# Substitutions in a minibinder against a Pirellulaceae ATP-dependent DNA ligase

Target, an ATP-dependent DNA ligase from Pirellulaceae (possibly a single domain of it): MSLRFTIALHRIGPGLDRDTSAGVPITDHLDWFFETTLDQANSLKTFASSIEDFESSAIATTQLVDHRVAYLDYDGDVSGNRGSVQRLVTGTYQLVASSANRFAIGPIAIEKAVASDSQLDQEPDAHQIRETLLRLLKQHETIELTF

Starting design, a 68-residue minibinder: QRTLYERFGEAGYPAVALLIAAAAMSRDRSLLAPFSEEERQEALRVFIDHGFTTEQYREALREARRQQ

Here is the predicted structure of the unmutated complex.
Amino acid sequence: MSLRFTIALHRIGPGLDRDTSAGVPITDHLDWFFETTLDQANSLKTFASSIEDFESSAIATTQLVDHRVAYLDYDGDVSGNRGSVQRLVTGTYQLVASSANRFAIGPIAIEKAVASDSQLDQEPDAHQIRETLLRLLKQHETIELTF
Amino acid sequence: QRTLYERFGEAGYPAVALLIAAAAMSRDRSLLAPFSEEERQEALRVFIDHGFTTEQYREALREARRQQ
């Protein structure tokens, strides 16, 4: 069974209160959302990474609480003045390994059409991040998220 | 252009949004076809913001799968 994933650019809005954001990234970052086999509303395994440093197939992340499944397909504002998410990459993955500090995936199949493609053409930094992610995902048989 | 809220009103809006979100998660393109991308995104936002229970979500998934 092919499970879905989405990597989204999470832009932190000007209203984010840094004093109340304990355990949540407070700078622009990538959210990596992974569908699981659970039929639960909050079942996406979720990891936050920087927007840079994709030279290796091992990527440093912070594991976040499981997110609502709708984030797989969503672009837009995040409630509570937490900024916005914009999908950069979506596709399917196979789980290679999972442990207390490691989540390894591959092989990956990238979906050719991302609903926000026309918006990305108007946002050069988001476009560049997406292209870097696509190179990373195509260069390696396995990508390892460490946390 | 007309939002889901304008089409279905306060009484119908949450159930329609939940069904659209469940259909998207089950990848049921036929159930999604009558809805614009803007309407689909509106439904996903409602799902994220409304706090639907796992029970409500599972029922919507069963309904979406039955209509396939």

None of these binders was made or tested; all structures and binding effects are predictions.

## L44→D/F47→H

In the binder's fourth helix, L44 rested on target A70, D73 and Y74, and F47 on target A41, R68, V69 and A70. Against the starting design, predicted binding was much weaker. The mutant had no reliable placement on the target. Two hydrophobic side chains had become polar, and an aspartate beside target D73 may also have been repelled.

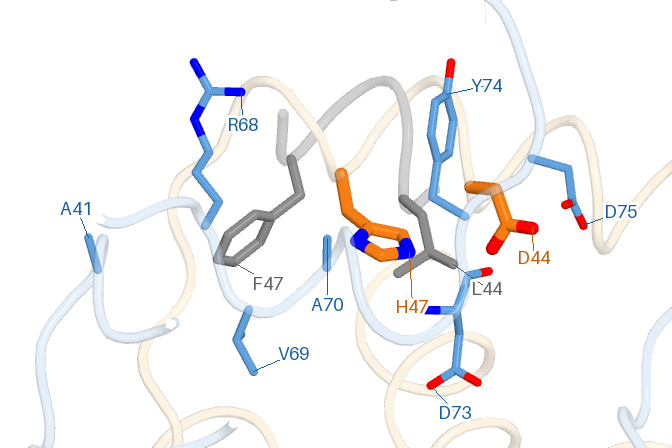
Binder L44→D/F47→H by target R68, V69, A70, D73 and Y74, with old side chains gray, new ones orange and target residues blue. In every panel, a dashed line is a polar contact in that particular model; the text counts only contacts that most of the models share.

## R27→F/L44→I/R58→D

Binder loop residue R27 lay against target R4, L44 against target A70, D73 and Y74, and fifth-helix R58 hydrogen-bonded to the backbone of target D39. This mutant was likely a far poorer binder than the starting design. No dependable complex emerged. Placing an acid near target D39 was one plausible cause, though any of the three could have contributed.

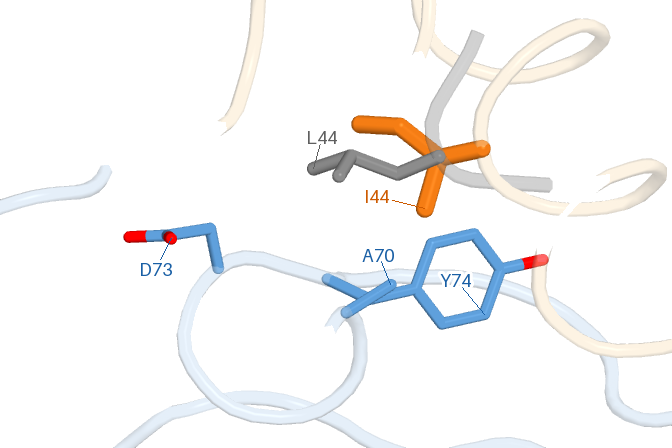
Binder L44→I with target A70, D73 and Y74.

## F47→Y

Binder F47 covered target A41, R68, V69 and A70. According to the model, tyrosine probably impaired recognition of the target. Its binding position was uncertain. The only addition was a hydroxyl, suggesting that this largely nonpolar spot had little tolerance for extra length or polarity.

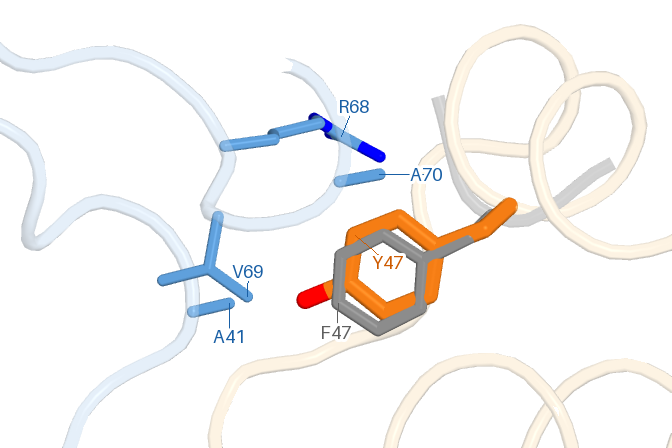
Binder F47→Y with target A41, R68, V69 and A70.

## M25→L/F47→H/R58→K

In the binder's second helix, M25 contacted target V69, A70 and D73; F47 shared the first two, and R58 reached target D39. The predicted verdict was a loss, with no trustworthy bound structure. The setback was smaller than when F47→H accompanied L44→D, hinting that the aspartate had carried a cost of its own.

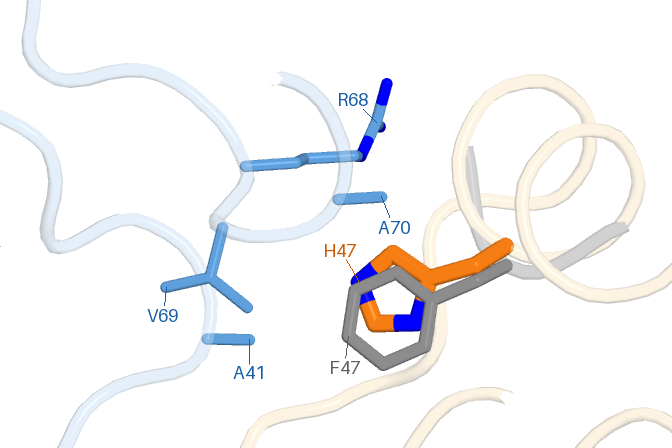
Binder F47→H with target A41, R68, V69 and A70.

## M25→K/R45→F/L61→D

Binder M25 sat on target V69, A70 and D73, fourth-helix R45 on target Y74, and fifth-helix L61 on target D39. Together, the substitutions were a large setback for predicted binding. The mutant could not be placed with confidence. Two hydrophobic contact residues had become charged, one of them an acid facing target D39, but their effects could not be separated.

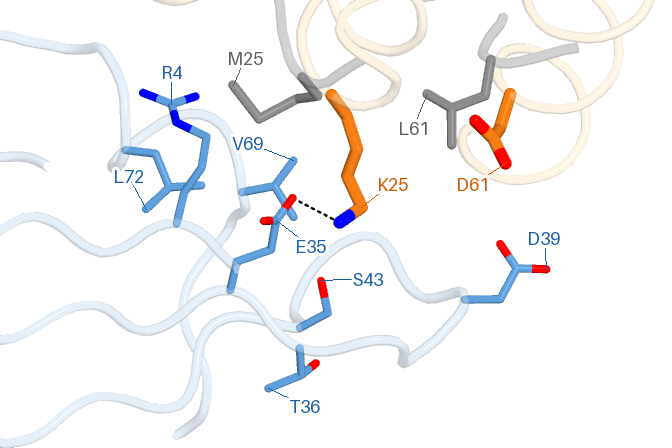
Binder M25→K/L61→D with target R4, E35, D39 and V69.

## F47→A/A60→G

Binder F47 lay across target A41, R68, V69 and A70, while A60, in the fifth helix, had no consistent target contact. Compared with the starting design, predicted binding was stronger, and this became the best design so far.

A47 only grazed target A70, and the binder shifted. Its R27 gained a salt bridge to target D73 while approaching target R87, and its I48 now leaned on target R68. Binder T54 lost target Q40 and A41, and binder Y57 lost target D39. Removing the ring may have let the fourth helix settle differently, although A60→G could share the credit.

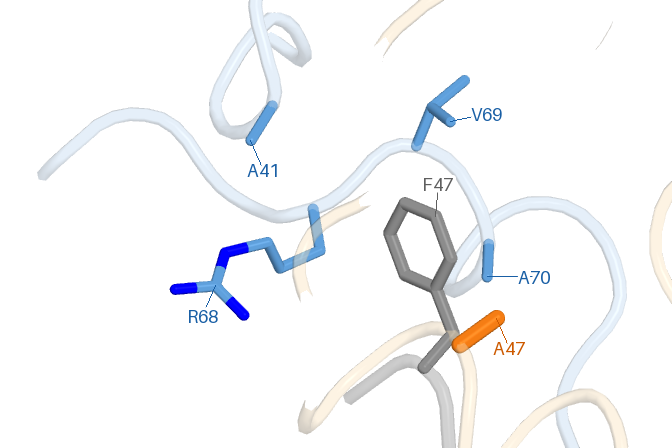
Binder F47→A with target A41, R68, V69 and A70.

## A24→G/I48→V/F52→L

Binder I48, in the fourth helix, nestled against target R68, A70, Y71 and Y74, its backbone hydrogen-bonded to that arginine. Second-helix A24 brushed target D73, and loop residue F52 brushed target A41. The mutant was likely a much poorer binder than the best design so far, and no convincing complex formed. Valine may have underfilled the site, while glycine could have loosened the second helix.

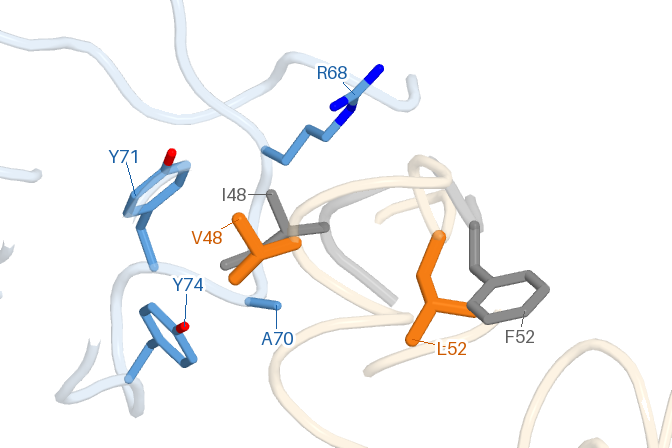
Binder I48→V/F52→L with target R68, A70, Y71 and Y74.

## L44→D/R45→D/Y57→L

Binder L44 and R45 both touched target Y74, with L44 also reaching target A70 and D73; fifth-helix Y57 rested on target V69. In the model, these substitutions probably impaired recognition severely. The binding position was unresolved. Adjacent aspartates seemed a poor match for an aromatic ring next to an acid, though the loss of Y57 may also have mattered.

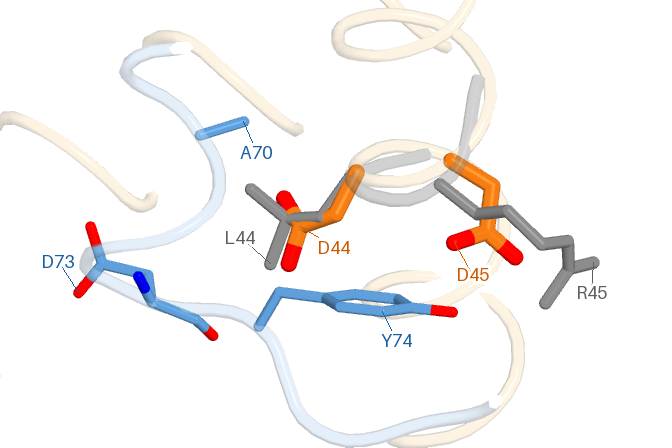
Binder L44→D/R45→D, laid onto the earlier design's pose, with target A70, D73 and Y74.

## I48→V/R58→E

Binder I48 contacted target R68, A70, Y71 and Y74, whereas R58 no longer held a steady contact. The computed verdict was a large loss, without a reliable pose. Both mutants containing I48→V had now fared badly, suggesting that even one methyl group counted here, but neither isolated it.

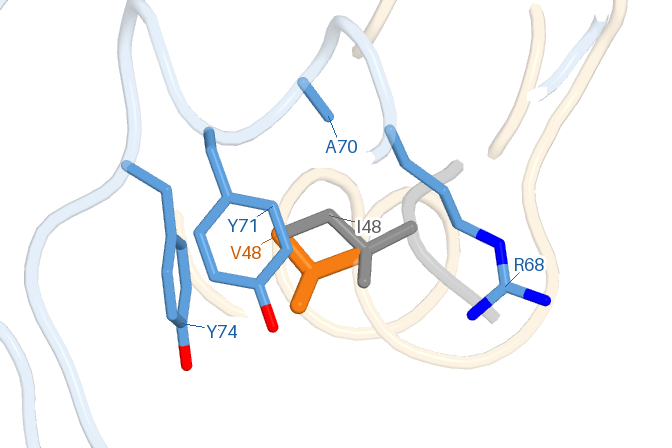
Binder I48→V with target R68, A70, Y71 and Y74.

## D49→L/F52→R/Y57→L

The backbone of binder D49, in the fourth helix, hydrogen-bonded to target R68; F52 skimmed target A41 and Y57 lay on target V69. Introducing all three substitutions was a major setback for predicted binding. No credible complex was obtained. Leucine can make the same backbone bond, so losing negative charge near target R68, or losing two aromatic rings, seemed the likelier cause.

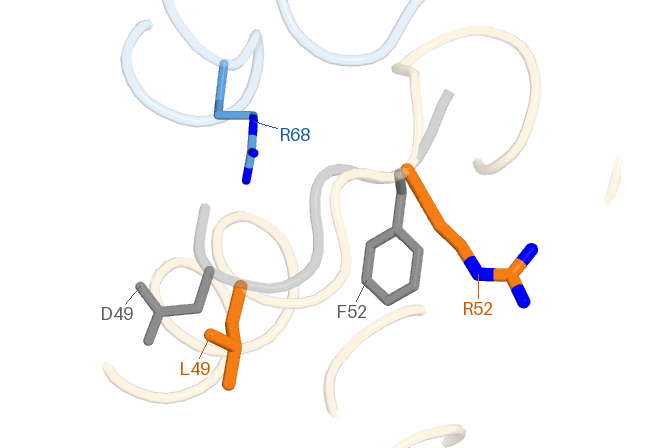
Binder D49→L/F52→R, laid onto the earlier design's pose, with target R68.

## L31→V

Binder L31, in the third helix, made no regular target contact. Relative to the best design so far, predicted binding was weaker. V31 also stayed clear of the target, but the pose moved: binder R27 left target R4, D73 and R87 for target M1, S2 and E35. A shorter, β-branched residue may have disturbed the binder's own helix packing.

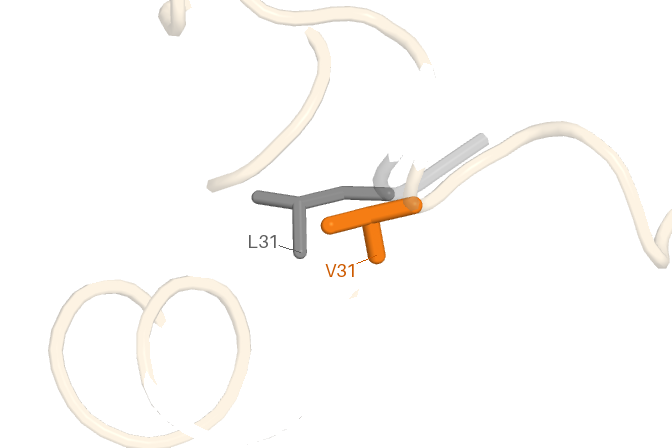
Binder L31→V, with the old binder laid onto the new pose and no target residue near enough to draw.

## I48→Y

Binder I48 fitted among target R68, A70, Y71 and Y74. With tyrosine there, the design was likely a far poorer binder, and its placement became uncertain. The ring was probably too large. Taken with the valine mutants, this pointed to a site with narrow size requirements.

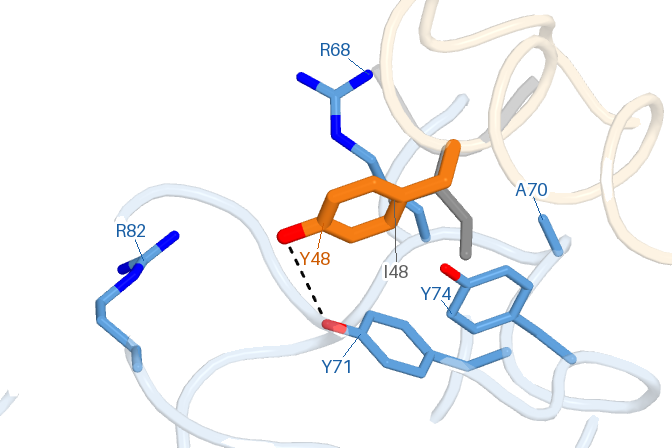
Binder I48→Y with target R68, A70, Y71, Y74 and R82.

## M25→K

Binder M25 now lay on target V69 and D73. The model indicated that lysine probably harmed recognition greatly. K25 formed a salt bridge with target E111 but sat near the positive target R4, and binder R27 lost its bridges to target D73 and E111. Lysine seemed to have given up methionine's packing merely to take over a neighbor's partner.

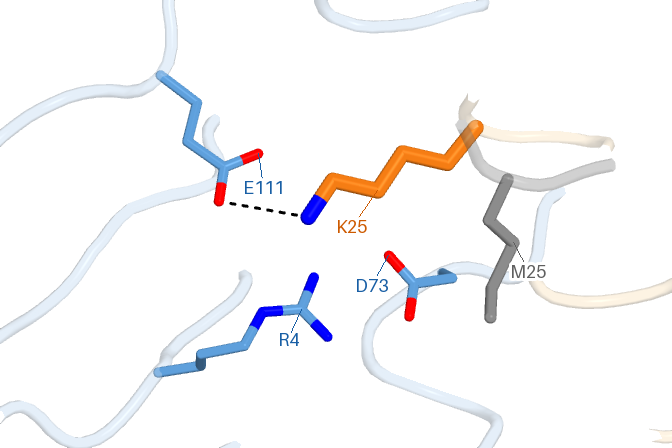
Binder M25→K, with the old binder laid onto the new pose, beside target R4, D73 and E111.

## R27→L

Binder R27 formed salt bridges with target D73 and E111, close to target R4 and R87. The predicted verdict on leucine was a heavy loss. The mutant had no well-defined bound position. A hydrophobic side chain was probably ill suited to such charged surroundings, in keeping with the earlier mutant containing R27→F.

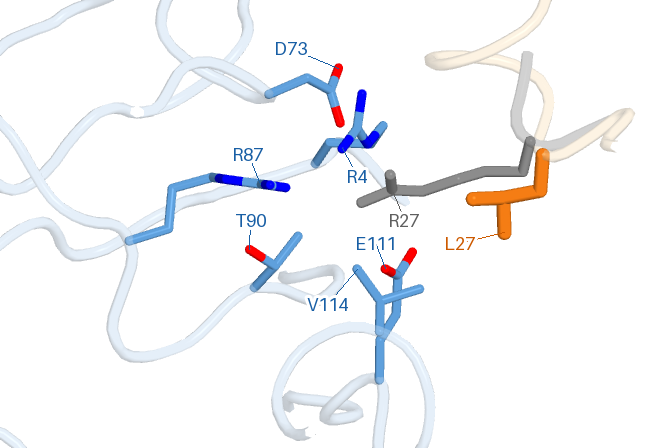
Binder R27→L, laid onto the earlier design's pose, with target R4, D73, R87 and E111.

## R29→E

Binder R29, in the third helix, had no lasting target contact. Glutamate was an improvement for predicted binding and was carried forward with F47→A/A60→G. E29 made no steady contact either, so the interface offered no explanation. The charge reversal may have acted at longer range or stabilized the binder itself.

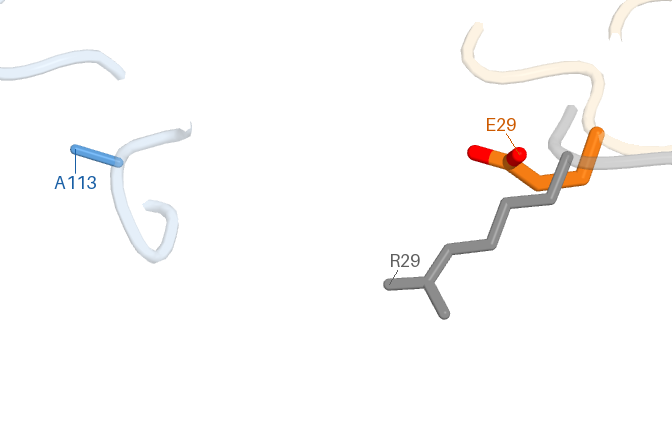
Binder R29→E with target A113.

## M25→R/H50→R

Binder M25 touched target V69, A70 and D73, and H50, in the fourth helix, just reached target R68. Against the best design so far, predicted binding was about equivalent, and the pair was not adopted.

R25 still lay on target V69, and R50 remained peripheral. Binder Q41 gained packing on target Y74, while R27 lost its bridge to target D73. Since arginine was tolerated at position 25, positive charge alone was unlikely to explain the lysine result.

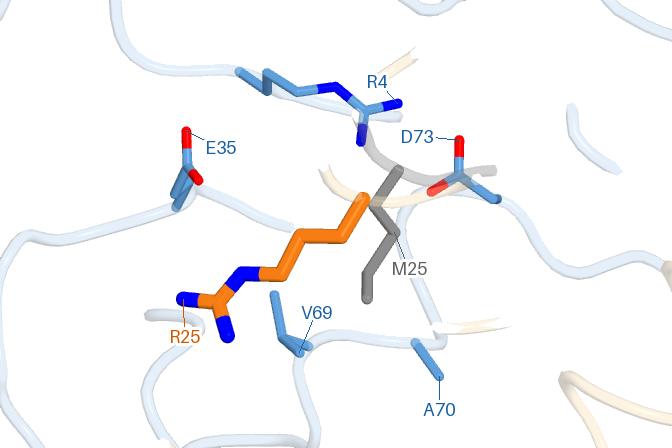
Binder M25→R with target R4, E35, V69, A70 and D73.

## E37→R

Binder E37, in the fourth helix, had no persistent target contact. The arginine mutant was likely a poorer binder than the best design so far. R37 found no partner, and binder L44, I48 and T53 lost contact with target A70, R68 and Q40, respectively. The effect appeared indirect, perhaps a change in how the helix sat.

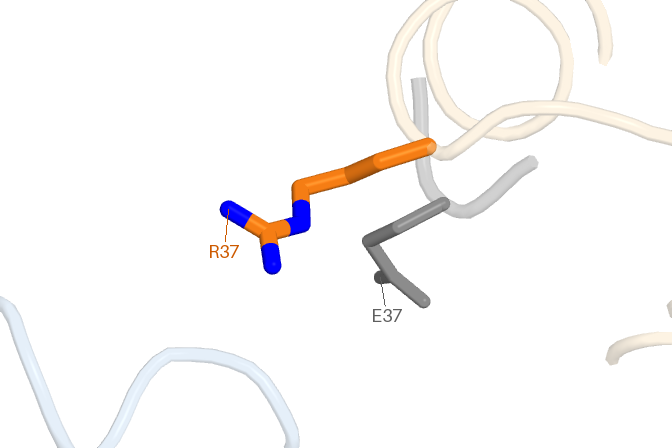
Binder E37→R, with no target residue near enough to draw.

## A24→F

Binder A24 made only glancing contact with target D73. By the model's estimate, phenylalanine probably impaired recognition sharply. F24 pressed on that aspartate, while binder M25 lost target A70 and binder I48 lost its packing on target R68. The ring may have wedged the surfaces apart, with little to gain from a carboxylate.

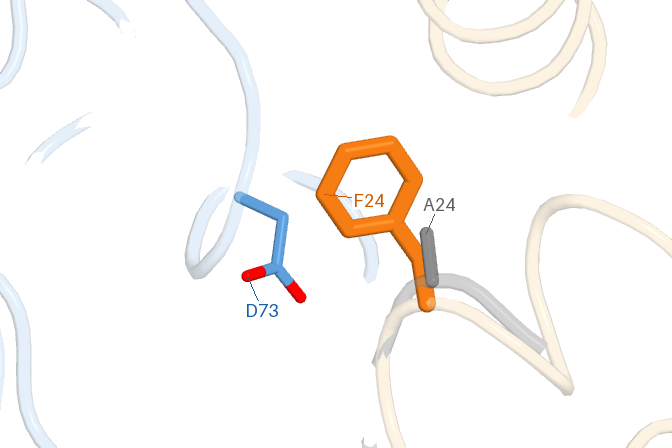
Binder A24→F with target D73.

## Q1→M/M25→R/H50→R

Q1, at the binder's N-terminus, had no steady target contact; M25 lay on target V69, A70 and D73, and H50 grazed target R68. The predicted verdict was a gain, and all three substitutions were kept.

R25 now formed a salt bridge with target E35, hydrogen-bonded to the backbone of target S2 and lay along target R4. Binder I20 picked up target D73 as R27 lost it, and binder T54 hydrogen-bonded to target D39. R50 stayed peripheral. Arginine's long, multi-donor side chain may have suited this polar site better than lysine. Only Q1→M distinguished this mutant from the neutral M25→R/H50→R, yet binder M1 made no steady contact, leaving its role unexplained.

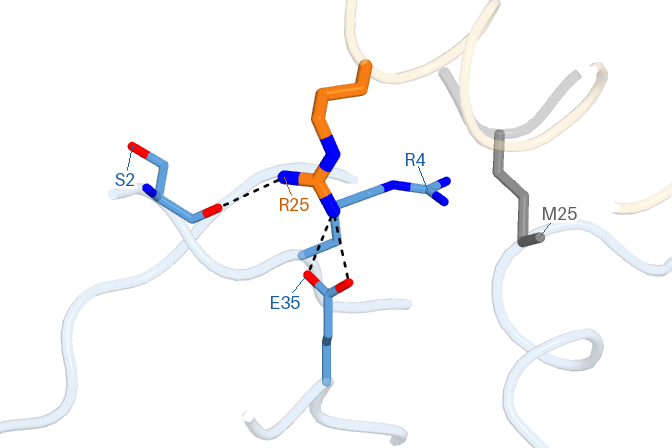
Binder M25→R, with the old binder laid onto the new pose, beside target S2, R4 and E35.

## The resulting design

The best design overall carried Q1→M/M25→R/R29→E/F47→A/H50→R/A60→G. It had a confidently modelled interface and was predicted to bind far better than the starting design.

Final sequence: MRTLYERFGEAGYPAVALLIAAAARSRDESLLAPFSEEERQEALRVAIDRGFTTEQYREGLREARRQQ

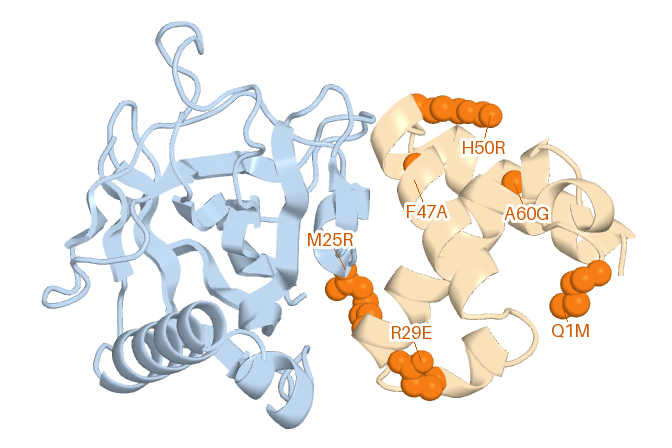
The whole final complex, with the target pale blue, the binder pale orange and side chains that differ from the start as orange spheres.

## What the target wants from a binder

The predictions favored an interface centered on the binder's fourth helix, lying along target R68 to D75. They favored medium-sized aliphatic side chains at its core: binder I48 against target A70, Y71 and Y74, and binder L44 against target D73 and Y74. Binder R45 also covered target Y74, the backbones of binder I48 and D49 bonded to target R68, and binder Q41 bonded to the backbone of target D75.

On the flanks, the final model placed binder Y57 on target V69, T54 at target D39 and I20 on target D73. Arginine at binder position 25 engaged target S2, R4 and E35, though it came with a gain only alongside Q1→M. Small residues were favored at binder position 24 and, together with G60, at 47. Away from the interface, the predictions preferred the binder's L31, E29 and E37.

The single substitutions to avoid in the binder were tyrosine at 47 or 48, phenylalanine at 24, lysine at 25, valine at 31, arginine at 37 and leucine at 27, even though R27's salt bridges were absent from the final model. Aspartate at 44, valine at 48 and leucine at 57 were also disfavored, but were seen only in combinations.